# A nanobody against sarcosine oxidase subunit gamma

The target, sarcosine oxidase subunit gamma from Rhizorhabdus dicambivorans (possibly a single domain of it): MARKDISAADIGRALGMPMPDGPFESTGVDMSLLGTGPGSWLALCEKPGEDWADGLAAKLDGLASLSDQSGAYVVFRLGGARARRLLQQGVALDLDPEVFPPHRVAVTMIAHIGVILWRCAARDAFDVAIFRSFATSFRQWATATAAHLIEA

The starting nanobody: QVQLVESGGGLVQAGDSLRLSCAASGRTLSTYQAAWFRQAPGKEREFVAAILSLFDKTYYADSVRGRFTISKDNAKNTVNLRMNSLKSEDTAIYYCAADWIIDLDGFPSQEAYEYWGQGTQVTVSS

Here is the predicted structure of the unmutated complex.
Amino acid sequence: MARKDISAADIGRALGMPMPDGPFESTGVDMSLLGTGPGSWLALCEKPGEDWADGLAAKLDGLASLSDQSGAYVVFRLGGARARRLLQQGVALDLDPEVFPPHRVAVTMIAHIGVILWRCAARDAFDVAIFRSFATSFRQWATATAAHLIEA
Amino acid sequence: QVQLVESGGGLVQAGDSLRLSCAASGRTLSTYQAAWFRQAPGKEREFVAAILSLFDKTYYADSVRGRFTISKDNAKNTVNLRMNSLKSEDTAIYYCAADWIIDLDGFPSQEAYEYWGQGTQVTVSS
């Protein structure tokens, strides 16, 4: 995972991919980047090799600070029409596709739990990245909320 | 990359119990949905049971509700199906399935699952 104080263009050239402009997802060959704030990004790789983090650090040497967040976050991926209904009950952000389109990223709260939320283009799904220390609380909220949506 | 291997199938008598196990490797299923499907000869593959990991909730086809129990053992990375009060109409190949997208609408459909085991035969004789 990466954060930095250097220009996005310099980082994009080093990584060989477009950088997100603002709170958006940008996709490269083997990874995605989420714009999480000014000069700050979260890098995602679904199938990293053992050297992926070291390789990323080498490409970014002198350009960005890199911190491995793989042990700090758990990511749930939620699909189906009821996924939006579920998440909407805990977030103030409007999740309508016209307001929250594919690739849009939000650093926000769901049920008072800080999350990184984005909409996946590939399968009309939402990804929710949560610190592992809050995962139990999030699951409890989701379970209670879903009882009224799935069983009804 | 997830690989699924079922075990525990066999020949049993009506009224018996049987426990199927699905071992996953490559990735943990802790954030996945998992399900069992079955296919009897000459029939379409049909939904049996699912567990949606985020919600700690289990779901069952009407034909098995009250008799079958799906469970997950995260320490062993397995998904299990305990089958009680087996009937001859439970005879089928049982398939384990998993997907990283927890599909709150589509989880009873085989199209919601990318990863599949090769199946294990359950035969219930009368």

The site on the target spans a strand from Val74 to Leu78, the adjoining loop from Gly79 to Arg82, and a helical face that includes Phe138, Ala142 and Ala146. Glu46 and Arg123 lie nearby. Residues are numbered sequentially along each chain, without an antibody numbering scheme.

All structures and binding effects here are computed predictions, and none is an experimental finding. Each trial makes one swap in the baseline, the best binder so far.

## CDR3 and the hydrophobic patch under CDR2

What does swapping aspartate 103 to tyrosine do? Predicted binding is far weaker. The binder's Asp103 only grazes target Gly79 and Gly80, yet with tyrosine no reliable pose emerges. A bulky ring may not suit this stretch of CDR3.

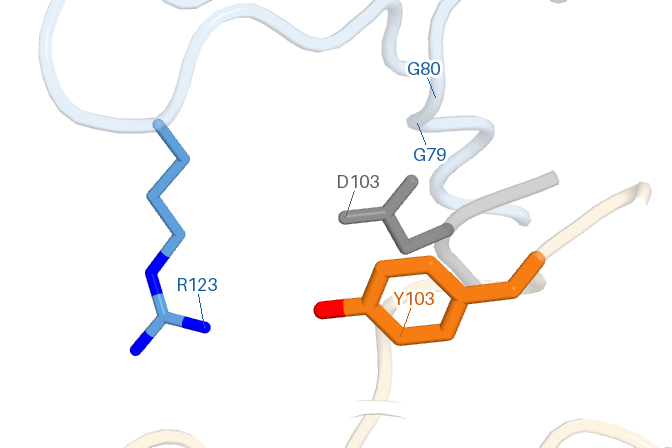
Aspartate 103 to tyrosine near target Gly79, Gly80 and Arg123, with the old side chain gray, the new one orange and the target blue. In every panel, a dashed line is a polar contact in that particular model; a bond that most other predictions lack is treated as absent in the text.

How does aspartate 99 to glutamate fare? Predicted affinity is about the same. Asp99 forms a salt bridge with target Arg123, whereas the longer glutamate only brushes it. That particular bridge seems dispensable, at least while an acid remains nearby.

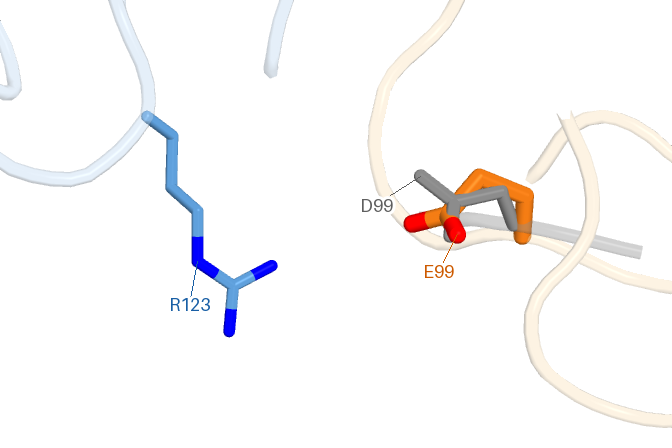
Aspartate 99 to glutamate beside target Arg123.

What about leucine 54 to methionine, in CDR2? The swap is predicted to impair binding. Leucine rests against target Phe76, Leu78, Phe138, Arg139 and Ala142, and methionine keeps only the first three. Binder Lys57 also loses its salt bridge to target Glu151. A flexible, unbranched chain may fill this patch less well.

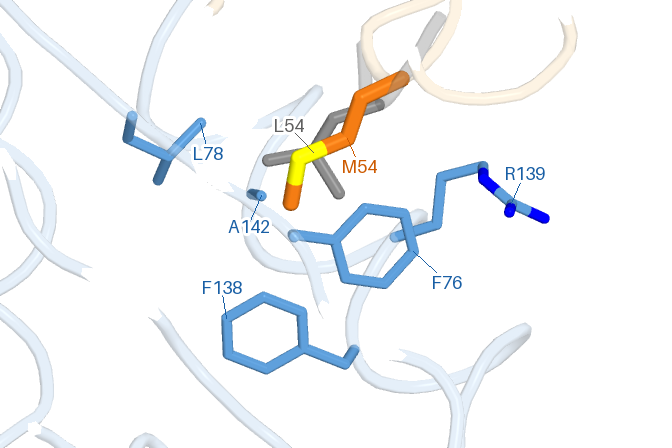
Leucine 54 to methionine among target Phe76, Leu78, Phe138, Arg139 and Ala142.

What follows from aspartate 99 to isoleucine? This is predicted to be severely damaging. The baseline's salt bridge to target Arg123 gives way to a model with no dependable pose. Since glutamate is tolerated without the bridge, the likelier problem is a branched, hydrophobic group in a polar spot.

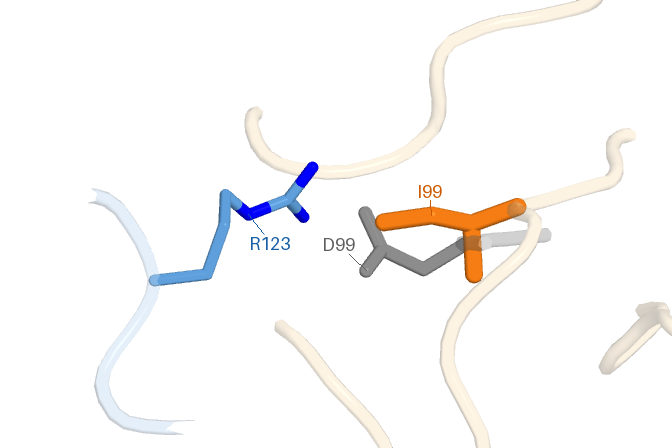
Aspartate 99 to isoleucine beside target Arg123.

How does leucine 54 to isoleucine compare? It is predicted to be tolerated, with no clear gain. Like methionine, isoleucine gives up target Arg139, but it holds Ala142 as well as Phe76, Leu78 and Phe138. Covering the hydrophobic residues appears to matter more than touching the arginine.

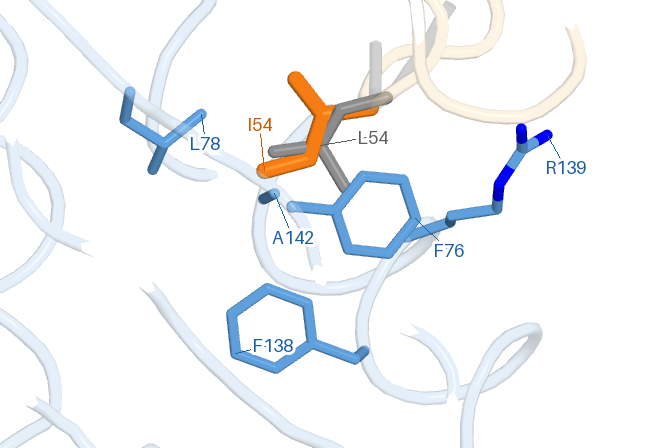
Leucine 54 to isoleucine among target Phe76, Leu78, Phe138, Arg139 and Ala142.

What happens with aspartate 103 to serine? The binder is predicted to bind more weakly. Both side chains only skim target Gly79 and Gly80, so local contacts do not explain the drop. Farther away, binder Lys57 and Tyr59 let go of target Glu151 and Ile150.

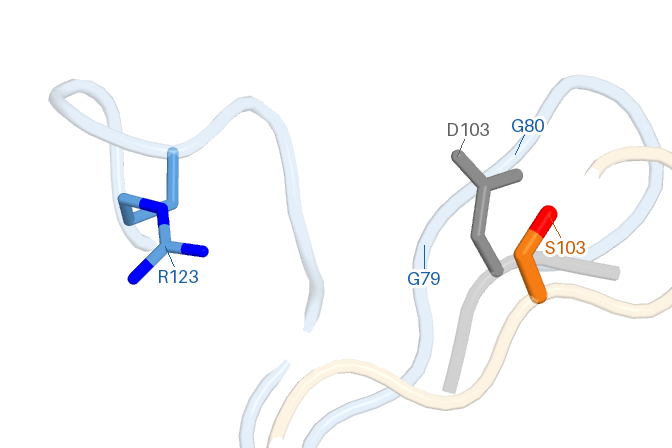
Aspartate 103 to serine near target Gly79, Gly80 and Arg123.

And isoleucine 101 to valine? Predicted binding is stronger, and this design becomes the baseline. Valine lies against target Arg77 and Arg123 just as isoleucine does, with one carbon fewer. Binder Arg27 gains packing against target Glu46, while Ser53 loses a hydrogen bond to target Arg139 and Lys57 its salt bridge. The smaller side chain may sit more easily between the arginines, though the contacts give no clear cause.

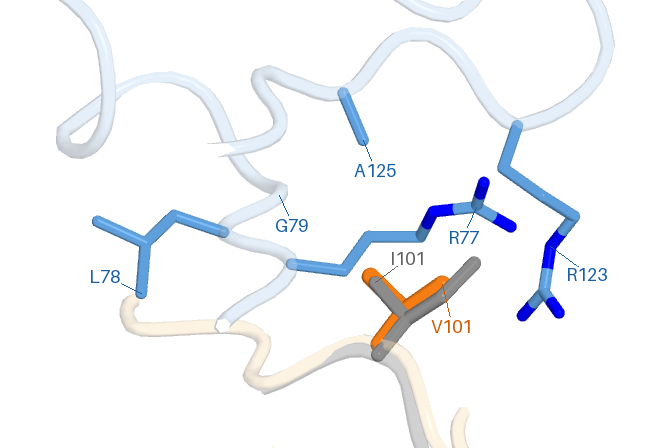
Isoleucine 101 to valine near target Arg77, Leu78, Gly79, Arg123 and Ala125.

## The target loop from Gly79 to Arg82

What is the effect of aspartate 105 to tryptophan? Predicted affinity is much lower. Asp105 nestles against target Gly80, Ala81 and Arg82, hydrogen bonds to the backbone of the latter two, and forms a salt bridge with Arg82. Tryptophan instead leans on Arg82, Leu149 and Ile150 as the pose shifts, and CDR1 loses its hold on target Glu46 and Phe76. Hydrophobic packing apparently cannot replace that polar anchor.

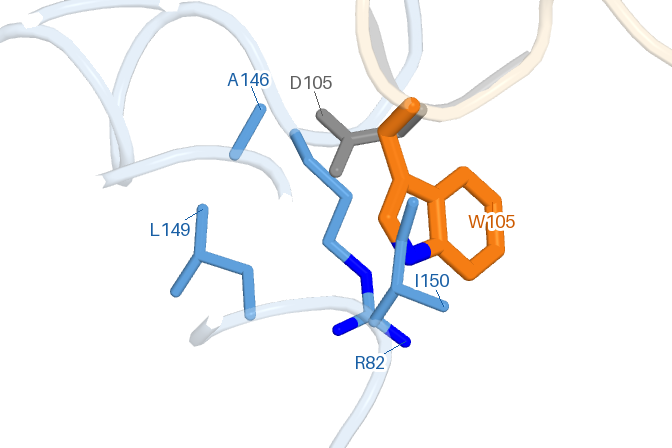
Aspartate 105 to tryptophan near target Arg82, Ala146, Leu149 and Ile150, with the two binder models overlaid.

Where does aspartate 105 to asparagine lead? This swap, too, is predicted to impair binding greatly. The pose moves, and asparagine leaves the target loop to touch Val74 and hydrogen bond to the Val75 backbone. Because asparagine is nearly aspartate's shape, the negative charge is probably what secures this position at Arg82.

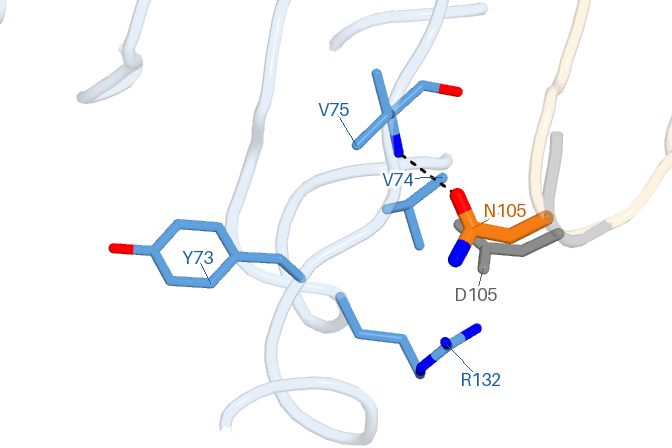
Aspartate 105 to asparagine near target Tyr73, Val74, Val75 and Arg132, with the two binder models overlaid.

What does aspartate 103 to glutamate bring? Predicted binding is weaker. In the current baseline Asp103 rests on target Gly79, and glutamate does too, while binder Ser53 regains its hydrogen bond to target Arg139. The contacts do not account for the decline, but keeping the charge is evidently not enough.

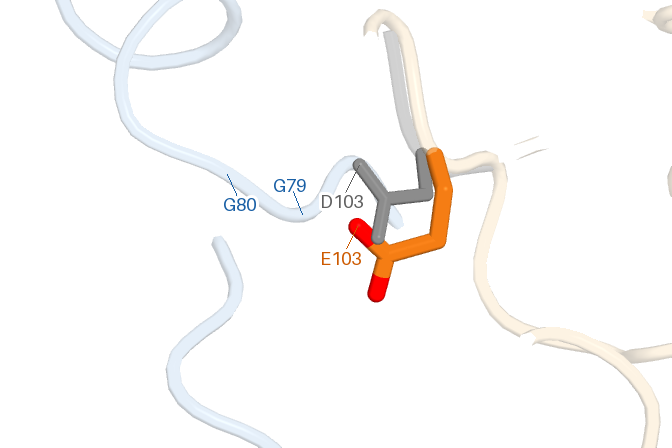
Aspartate 103 to glutamate beside target Gly79 and Gly80.

And aspartate 103 to asparagine? Predicted affinity barely changes. Asparagine stays against target Gly79, although binder Leu104 loses its backbone hydrogen bond to that glycine. Taken with tyrosine, serine and glutamate, this suggests that position 103 depends on aspartate's size and shape more than its charge.

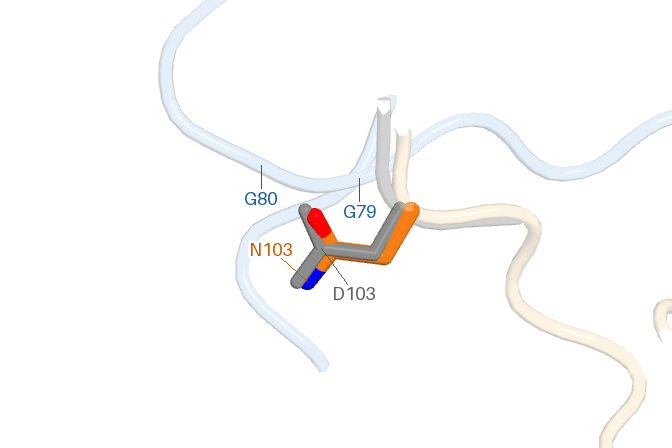
Aspartate 103 to asparagine beside target Gly79 and Gly80.

## The target strand and its surroundings

How does tryptophan 100 to tyrosine turn out? It is predicted to be tolerated, leaving binding about level. Tryptophan lies against target Glu46 and Arg77. Tyrosine keeps Arg77 and trades Glu46 for a hydrogen bond to the Val75 backbone, seemingly an even exchange.

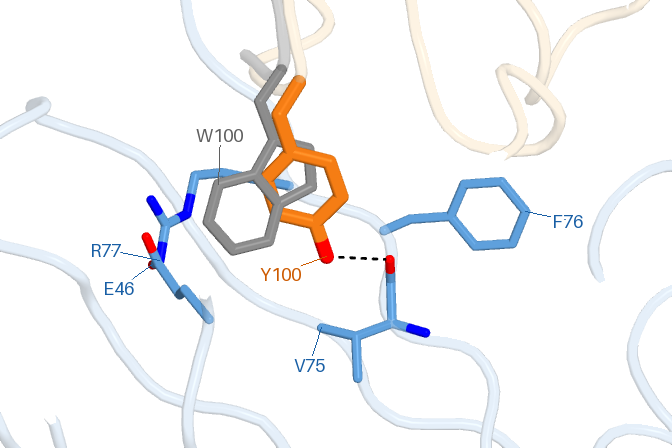
Tryptophan 100 to tyrosine near target Glu46, Val75, Phe76 and Arg77.

What comes of threonine 31 to phenylalanine, in CDR1? The binder is predicted to bind far more weakly. Threonine sits against target Phe76, but phenylalanine finds no stable contact, and binder Arg27 comes away from target Glu46. The rigid ring probably cannot be accommodated here without displacing CDR1.

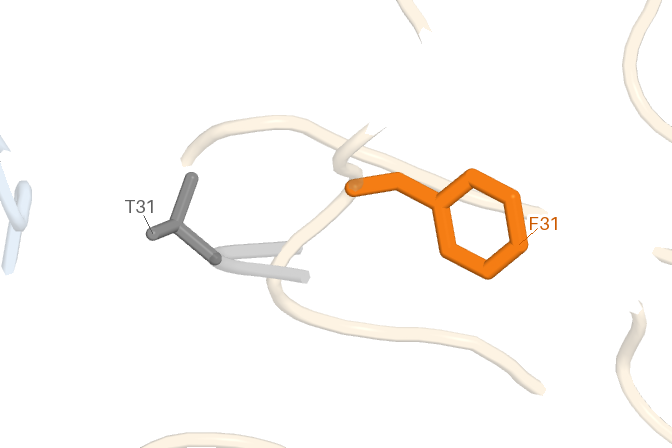
Threonine 31 to phenylalanine, with the two binder models overlaid.

What about tryptophan 100 to arginine? The swap is predicted to improve binding and joins Val101 in the baseline. Arginine gives up target Glu46, hydrogen bonds to the Val75 backbone and lies along Arg77 despite their like charges. Tyrosine makes that bond without benefit, so the bond alone is an unlikely explanation.

The gain may come from resettling elsewhere: binder Phe55, Val101 and Leu104 newly reach target Leu78, Ala125 and Ala146, respectively. Some contacts also disappear, including binder Tyr59 with target Ile150 and the backbone bond from Leu104 to target Gly79.

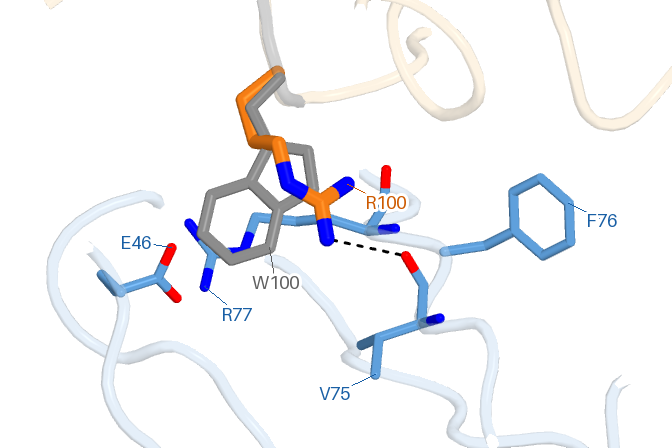
Tryptophan 100 to arginine near target Glu46, Val75, Phe76 and Arg77.

What does threonine 31 to leucine do? Predicted binding is essentially unchanged. Leucine meets target Phe76 as threonine does, and the other contacts hold. The position seems to need no hydroxyl and to accept a moderately larger aliphatic group.

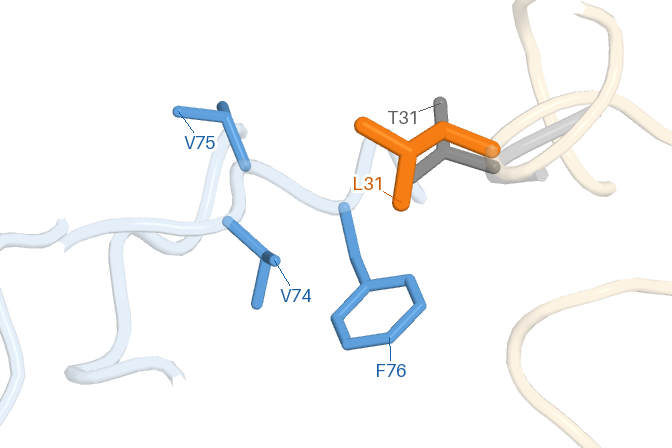
Threonine 31 to leucine beside target Val74, Val75 and Phe76.

## The helical face and Glu46

How does phenylalanine 55 to leucine fare? Predicted affinity stays about where it is. Phenylalanine touches target Leu78, Leu86, Ala142 and Ala146, while leucine reaches only the alanines. The backbone hydrogen bond to target Thr143 passes from binder position 55 to Asp56, and Tyr59 returns to target Ile150, which may offset the smaller footprint.

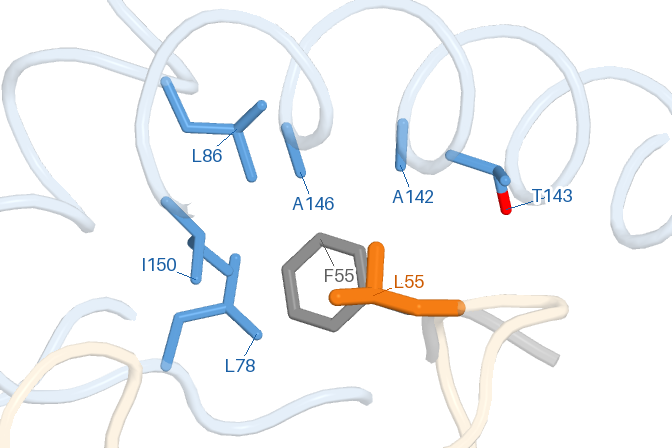
Phenylalanine 55 to leucine near target Leu78, Leu86, Ala142, Thr143, Ala146 and Ile150.

What does leucine 54 to isoleucine do in this baseline? Again it is predicted to be tolerated without clear benefit. Both residues cover target Phe76, Leu78, Phe138 and Ala142, while binder Phe55 moves its backbone hydrogen bond from target Thr143 to Arg139. Either branched shape appears to suit the patch.

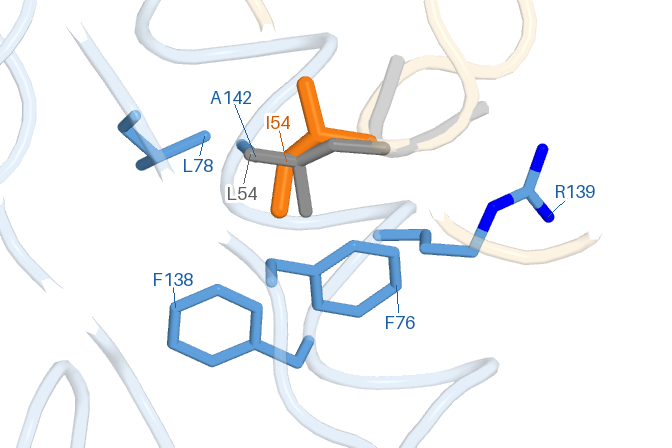
Leucine 54 to isoleucine among target Phe76, Leu78, Phe138, Arg139 and Ala142.

And arginine 27 to histidine? Predicted binding is much the same. Arginine engages target Glu46 through packing, a salt bridge and a hydrogen bond to its backbone, whereas histidine hardly reaches it. These contacts probably add little, as is common for exposed charge pairs that compete with water.

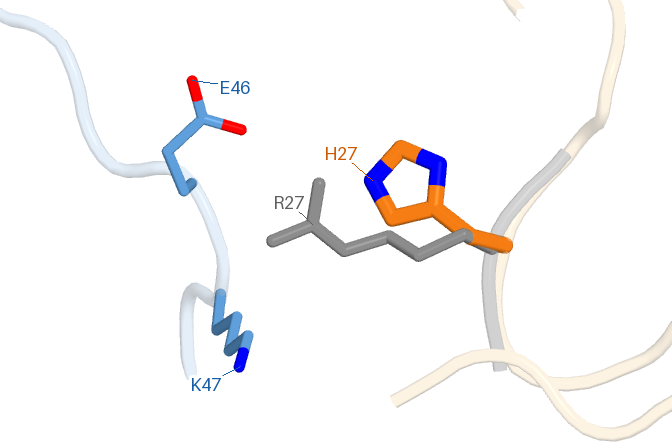
Arginine 27 to histidine near target Glu46 and Lys47.

## What the target wants

The best design carries isoleucine 101 to valine and tryptophan 100 to arginine. It is predicted to bind far more tightly than the starting nanobody, and its interface is modelled with confidence.

Its sequence: QVQLVESGGGLVQAGDSLRLSCAASGRTLSTYQAAWFRQAPGKEREFVAAILSLFDKTYYADSVRGRFTISKDNAKNTVNLRMNSLKSEDTAIYYCAADRVIDLDGFPSQEAYEYWGQGTQVTVSS

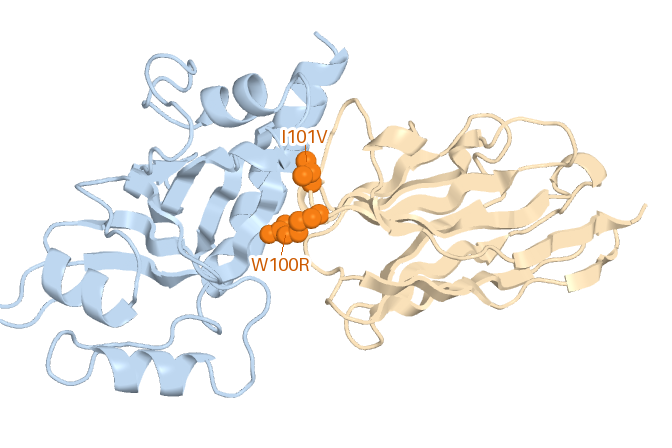
The whole complex, with the target pale blue, the binder pale orange and the side chains that differ from the start as orange spheres.

The predictions favor a CDR3 that runs along the target strand, where binder Ile102, never swapped here, makes backbone hydrogen bonds with target Arg77 and Gly79. On the binder, they favor aspartate at 105 facing target Arg82, aspartate or asparagine at 103, and an acid at 99 near target Arg123. Valine is preferred to isoleucine at 101, and arginine to either aromatic tried at 100.

In CDR2, they favor leucine or isoleucine at 54 over the target's Phe76, Leu78, Phe138 and Ala142, with phenylalanine or leucine at 55 against the helix. CDR1 accepts threonine or leucine at 31, and arginine or histidine at 27.

The swaps predicted to cost most are aromatic rings at 31, 103 or 105, isoleucine at 99, and loss of the charge at 105. Methionine at 54 and serine or glutamate at 103 carry smaller but clear predicted penalties.